User: The target is the Holliday junction resolvase RecU from Listeria innocua serovar 6a.

Target sequence: MAIGYPGGKKYTASHEGLPSKKRKTPVTYGKRGMSLEDDLNDTIAYYLAHDIAVIHKKPTPVQIVSVDYPKRSSAKIKEAYFKTPSTTDYNGVYKGKYVDFEAKETQNTTSFPLSNFHDHQMTHMANVLKQDGIVFVIIAFQKLGETHFIPFEKFYPFWERMQSGGRKSVTISEIQDVSDQVPYGLNPRLDFLQSIDKLYF

Starting nanobody, numbered sequentially along the chain: EVQLVESGGGLVQPGGSLRLSCAASGFTFSSHEMSWVRQAPGKGLEWVATINNDSSYIDYVDSVKGRFTISRDNAKKSLYLQMNSLRAEDTAVYYCAKDGSDYVPGESRGQGTLVTVSS

The two are predicted to dock like this:
């Protein structure tokens, strides 16, 4: 669906009315040079070390072409192809519930391109939702310092819009309307379990 | 008050070209993503193209890729659509649209400009 101008929607958080003013958060000093993946890896390591949750990044899928055995007890992969991922990047367990999510970042400031996702990831997340799992996407707008937690059921309509011939991106305003913003800190770096507690418990 | 005024439509033969313009006022143009959408006779709205605030992200519906070019001039608060190799199925009223900002009480697109592609 194009944003077909549904006048009468309730006013939400003010859009930038002050383009000349810099917006600063008090906790931006740790963000320079770190990727979303690095921040999530630090976060899930923190959760494990403190017995909060068991969440891991799934291994990168490869198809092994050849292996060498220079020693009886060891193998060296000599050639492999990267395979298309069939599921999302992260999964685990929190408070007895299966947790599964994908995380993406962008340098865009006004929208997020949906081409960063694949059909197989959407199918996987839908299958997890059918089994009452906790499934969501995390989208980071690196230049804005905003990281958004979006439940899959709130994200999927945007994917369907694209599949139906609509726009192939989601605006920052649309994301803000359906997301919970994830706090950035030091311990943990990106506390997305706060969003899970708020929205699922 | 957001105002978007489209211009540049007209009658053109298949294979021809037109350039559409959209003059924007009433918001900080350089902070918003802009789109072109169109409505063919008797049909619903179809998204055509999107350009983000600094032109670093541009995308098109598949049927116009390679033929249409969206652009913007933030200093002039203007959005453009260069349409080349026009086909009969491109016949529509074309609208420019501001992204989904909640600041606008009412329509977030203009009144449109008619493009007719006919031999």
């Amino acid at each position: 669906m194009a944003i077909g101008y549904p006048g009468g929607k309730k006013y939400t958080a003010s859009h930038e009315g002050l383009p000349s003013k810099k917006r600063k958060t008090p906790v931006t000093y740790g963000k320079r040079g770190m990727s979303l993946e690095d921040d999530l890896n630090d976060t899930i390591a923190y959760y494990l070390a403190h017995d909060i949750a068991v969440i891991h990044k799934k291994p990168t899928p490869v198809q092994i072409v050849s292996v060498d055995y220079p020693k009886r007890s060891s193998a060296k992969i000599k050639e492999a192809y990267f395979k298309t991922p069939s599921t999302t990047d992260y999964n685990g367990v929190y408070k007895g519930k299966y947790v599964d999510f994908e995380a993406k970042e962008t340098q865009n400031t006004t929208s997020f391109p949906l081409s960063n996702f694949h059909d197989h990831q959407m199918t996987h997340m839908a299958n997890v939702l059918k089994q009452d799992g906790i499934v969501f996407v995390i989208i980071a707008f690196q230049k804005l310092g905003e990281t958004h937690f979006i439940p899959f059921e709130k994200f999927y309509p945007f994917w369907e819009r694209m599949q139906s011939g609509g726009r192939k991106s989601v605006t920052i305003s649309e994301i803000q309307d359906v997301s919970d913003q994830v706090p950035y800190g030091l311990n943990p770096r990106l506390d997305f379990l706060q969003s899970i507690d708020k929205l699922y418990f | 008050e957001v105002q978007l005024v489209e211009s540049g439509g007209g009658l053109v033969q298949p294979g021809g070209s037109l350039r559409l313009s959209c003059a924007a006022s009433g918001f900080t143009f350089s902070s918003h993503e802009m789109s072109w959408v169109r409505q063919a006779p008797g049909k619903g709205l179809e998204w055509v193209a999107t350009i983000n605030n600094d032109s670093s992200y541009i995308d098109y519906v598949d049927s116009v890729k390679g033929r249409f070019t969206i652009s913007r001039d933030n200093a002039k608060k203007s959005l453009y659509l260069q349409m080349n190799s026009l086909r009969a199925e491109d016949t529509a009223v074309y609208y420019c649209a501001k992204d989904g900002s909640d600041y606008v009480p009412g329509e977030s697109r203009g009144q449109g400009t008619l493009v007719t592609v006919s031999s």

All structures and effects on binding here come from computed models of the complex, not from measurements. What does H32Y do to the binder?

Reply: H32Y probably impairs predicted binding. It puts a larger aromatic ring in CDR1, but the nanobody has no reliable placement on RecU with either residue, so contacts cannot explain the difference. The starting design remains the reference, meaning the best design so far.

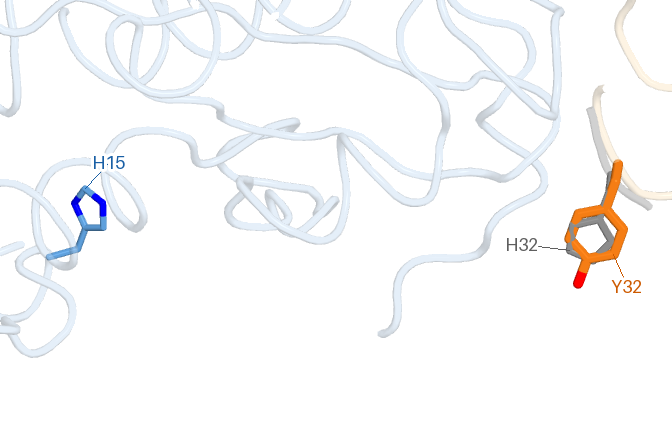
H32Y is shown near target H15, with the old side chain in gray, the new one in orange and the target residue in blue. Throughout, dashed lines are the polar contacts of just the one model drawn; a bond that most other predictions lack is treated as absent in the text.

User: What about H32Y + D102G + G106A?

Reply: This combination is predicted to improve binding, and it becomes the reference. The nanobody now settles into a defined position, with G102 in CDR3 lightly touching target R161. Neither Y32 nor A106 makes a lasting contact with the target. Glycine may give the loop room or flexibility to fit, although this design alone cannot separate the three mutations.

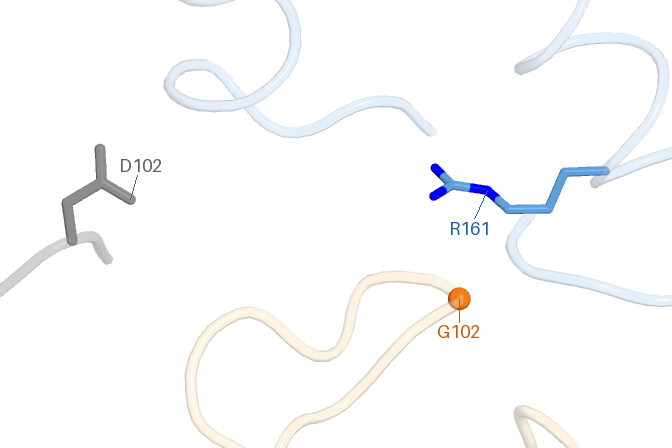
D102G is shown beside target R161, with the old binder laid onto the new pose.

User: What if G102D alone puts the aspartate back?

Reply: The modelled interaction gets weaker, so G102 stays. Where glycine grazed target R161, aspartate leaves the whole placement uncertain, which shows that D102G contributes to the preceding gain. An acid near an arginine looks attractive, but small size or backbone freedom seems to matter more here.

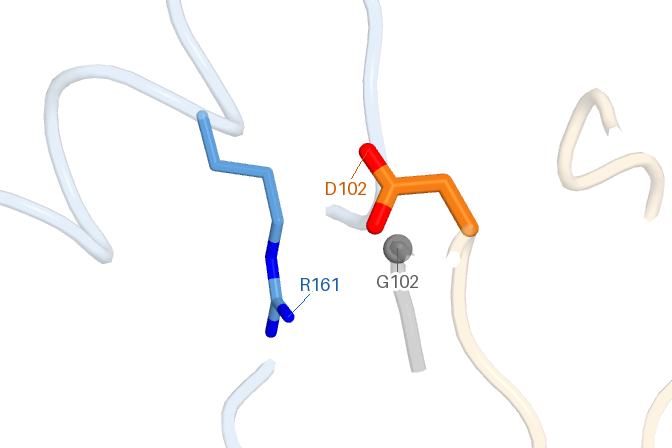
G102D is shown with target R161.

User: How does T50W fare?

Reply: T50W is predicted to destabilize the complex greatly and is dropped. In the reference, this CDR2 threonine just reaches target R167, whereas the mutant has no convincing binding mode. Tryptophan can stack against arginine, but there may be too little room here for its rings.

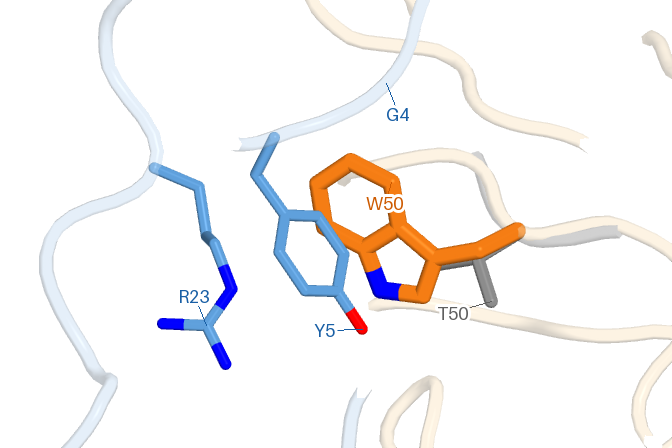
T50W is shown with target G4, Y5 and R23, with the old binder superposed on the new pose.

User: And N52D + G100T + E107K?

Reply: Together they make the modelled interaction much weaker, and the reference stands. Beforehand, binder N52 brushes target N108 and T110, binder G100 has a backbone hydrogen bond with target R167, and binder E107 has no consistent partner. Afterwards, no contact can be trusted. The altered charges or a branched threonine constraining CDR3 could be responsible.

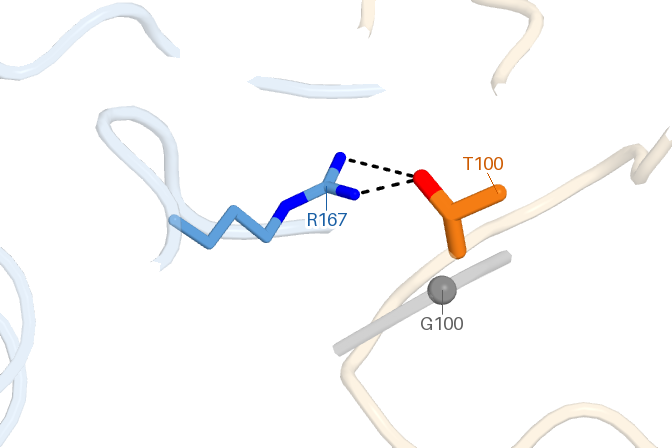
G100T is shown with target R167.

User: What happens with E33L?

Reply: E33L is predicted to impair binding severely, so the glutamate is kept. From CDR1, E33 hydrogen-bonds to target T110 and S111 and forms a salt bridge with target R167. Leucine can do neither, and the nanobody loses its defined position. This polar patch appears to need a side chain that accepts hydrogen bonds and balances the arginine's charge.

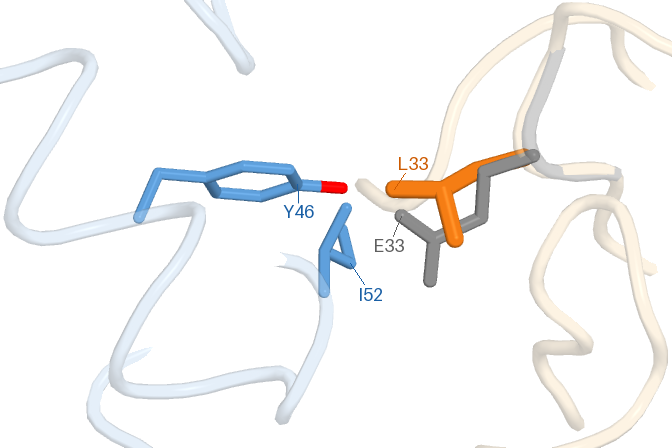
E33L is shown with target Y46 and I52, with the old binder overlaid on the new pose.

User: What does E33Q + N53H + Y57E do?

Reply: It is predicted to destabilize the complex sharply and is not carried forward. In the reference, alongside the polar bonds of binder E33, the CDR2 residue N53 rests against target T110, and Y57 lies against target P113 and S169. The mutant cannot be placed reliably. Glutamine can hydrogen-bond but lacks the charge for a salt bridge, histidine adds bulk, and glutamate replaces an aromatic surface with a charge. Any of these could contribute.

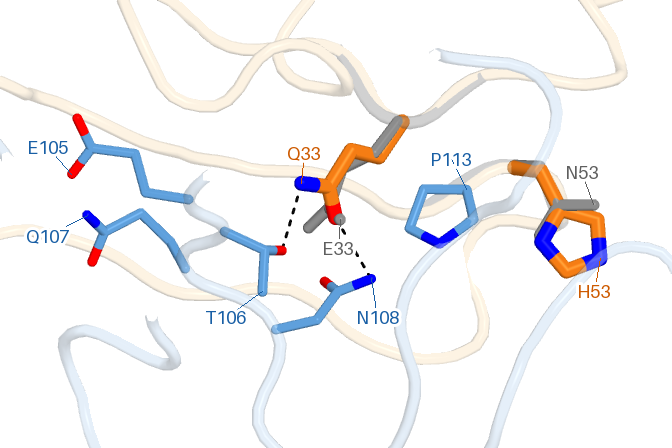
E33Q and N53H are shown with target E105, T106, Q107, N108 and P113, with the old binder laid onto the new pose.

User: What is the effect of P105S?

Reply: With P105S the modelled interaction gets weaker, and the proline stays. This CDR3 residue has no persistent contact with RecU, yet serine leaves the binding mode unresolved. Direct contacts do not explain that, but proline restricts the backbone and may hold the loop in a useful shape.

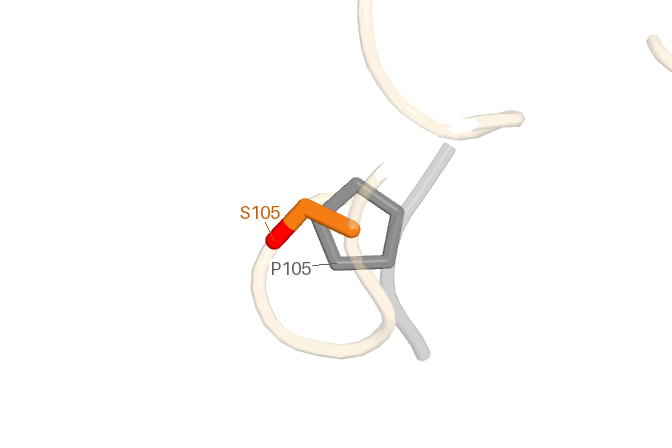
P105S is shown with no target residue close enough to draw.

User: How about N53Y + Y57L + S101H?

Reply: This design is predicted to impair binding greatly, leaving the reference unchanged. It alters both CDR2 side chains that nestle against target T110, P113 and S169, along with S101 in CDR3, which skims target R161, R167 and E174. No dependable arrangement emerges. The new rings at 53 and 101 might crowd the interface, or leucine might be a poor substitute for the flat tyrosine.

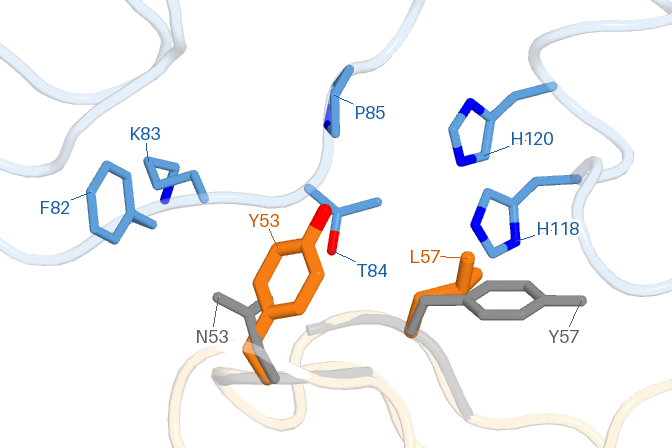
Y57L and N53Y are shown with target F82, K83, T84, P85, H118 and H120, with the old binder superposed on the new pose.

User: And E33M + N52S + G102E?

Reply: The modelled interaction becomes far weaker, so none of these is kept. The nanobody's position is again uncertain. Methionine cannot reproduce the bonds from binder E33 to target T110, S111 and R167, while the other mutations change light contacts with target N108, T110 and R161. The result is consistent with E33L and G102D, though it does not single out a cause.

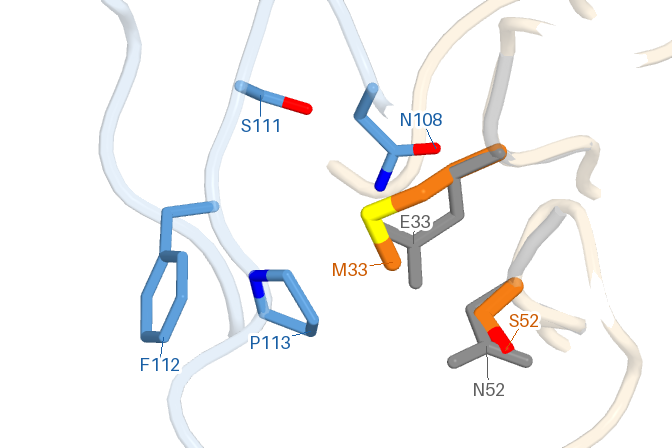
E33M and N52S are shown with target N108, S111, F112 and P113, with the old binder overlaid on the new pose.

User: What comes of Y57N + D99F + G102D?

Reply: These mutations are predicted to destabilize the complex markedly, and the reference holds. They remove the ring that lies against target P113 and S169, replace the CDR3 aspartate that has a backbone hydrogen bond with target R167, and restore the unfavorable aspartate near target R161. With no credible placement for the mutant, their shares in the loss are unclear.

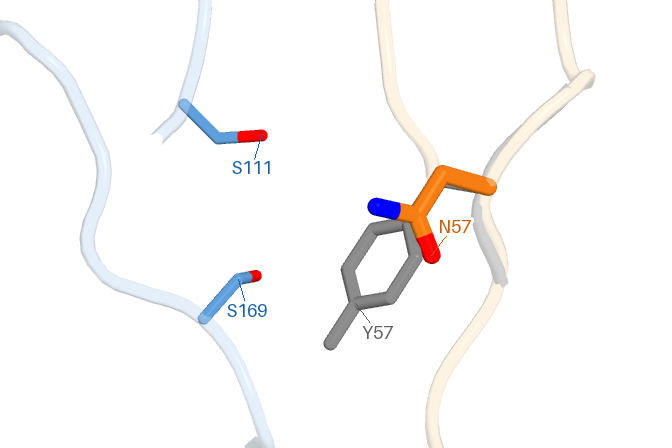
Y57N is shown with target S111 and S169, with the old binder laid onto the new pose.

User: What does Y57N do by itself?

Reply: Y57N alone is predicted to impair binding severely, so the tyrosine is retained. Shortening it to asparagine is enough to unsettle the whole binding mode. Aromatic rings often pack well against proline, and a small amide probably cannot cover target P113 and S169 in the same way. That also fits the losses in the designs carrying Y57E and Y57L.

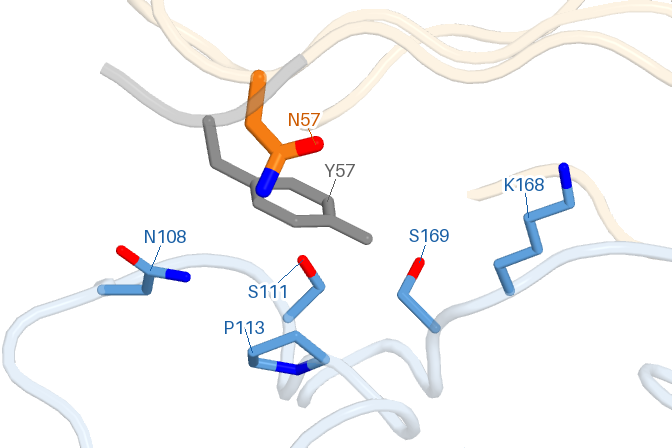
Y57N is shown with target N108, S111, P113, K168 and S169.

User: How does G100D fare?

Reply: G100D is predicted to stabilize the complex, and this design becomes the reference. The nanobody shifts, and the backbone hydrogen bond at position 100 moves from target R167 to target T171. Binder D99 also loses its backbone hydrogen bond with R167. An extra negative charge may suit this basic surface, but the new bond involves backbone, so the side chain's role is uncertain. Replacing this glycine is evidently tolerated, which cautions against blaming its loss for the earlier result with G100T.

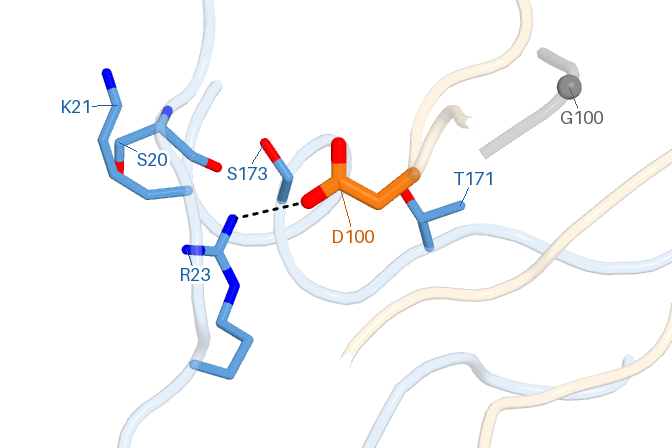
G100D is shown with target S20, K21, R23, T171 and S173, with the old binder superposed on the new pose.

User: What about V104Y?

Reply: The modelled interaction gets much stronger, and V104Y joins the reference. Valine at this CDR3 position has no regular contact with RecU, whereas tyrosine just reaches target R167. Elsewhere, binder E33 gains a hydrogen bond to the backbone of target S111. The tyrosine's own contact seems too slight for so large a gain, so it may also help seat the surrounding interface.

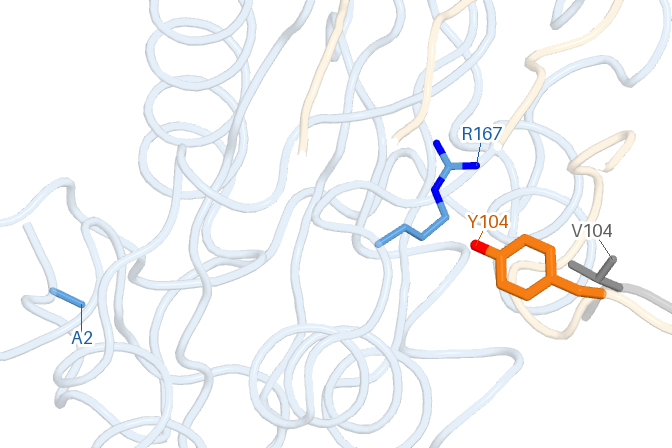
V104Y is shown with target A2 and R167.

User: Which design is best overall?

Reply: The best carries H32Y + G100D + D102G + V104Y + G106A. Together these are predicted to improve binding greatly over the start, with moderate confidence in the modelled interface.

Final sequence: EVQLVESGGGLVQPGGSLRLSCAASGFTFSSYEMSWVRQAPGKGLEWVATINNDSSYIDYVDSVKGRFTISRDNAKKSLYLQMNSLRAEDTAVYYCAKDDSGYYPAESRGQGTLVTVSS

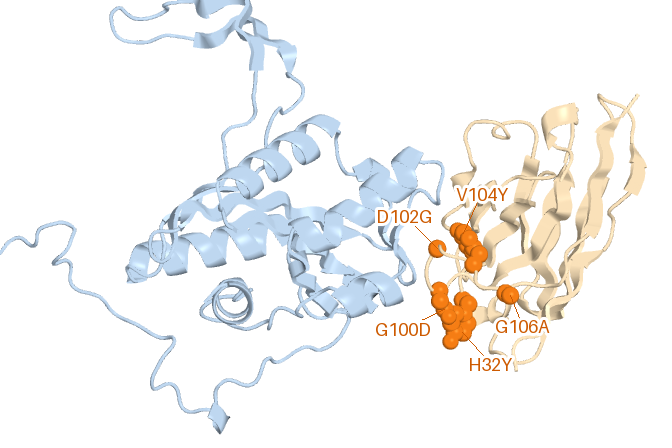
The whole final complex is shown with the target in pale blue, the binder in pale orange and the side chains that differ from the start as orange spheres.

User: What does this target want from a binder?

Reply: The predictions favor acidic side chains facing the target loop that holds R167 and K168. Binder E33 forms a salt bridge with R167 while hydrogen-bonding to target T110 and S111, and binder D99 pairs with the same arginine. Target K168 has a salt bridge with binder D62, a backbone hydrogen bond with binder Y60 and a close contact with binder D59. Framework W47 lies along target G166 to K168. Binder positions 47, 59, 60 and 62 are never mutated, so their importance rests on the model's contacts alone.

In CDR2, the predictions favor tyrosine at 57 against target P113 and S169, with N53 hydrogen-bonding to target T110. In CDR3, they favor aspartate at 100, glycine at 102, tyrosine at 104 and proline at 105. Backbone hydrogen bonds link binder D100 to target T171 and binder S101 to target R161. Binder Y32 and A106 are carried along without evidence of a benefit of their own.

The predictions argue against removing the binder's acid at 33 or ring at 57, placing a bulky tryptophan at 50, putting an acid at 102, or assuming that a residue such as P105 is dispensable because it makes no steady contact.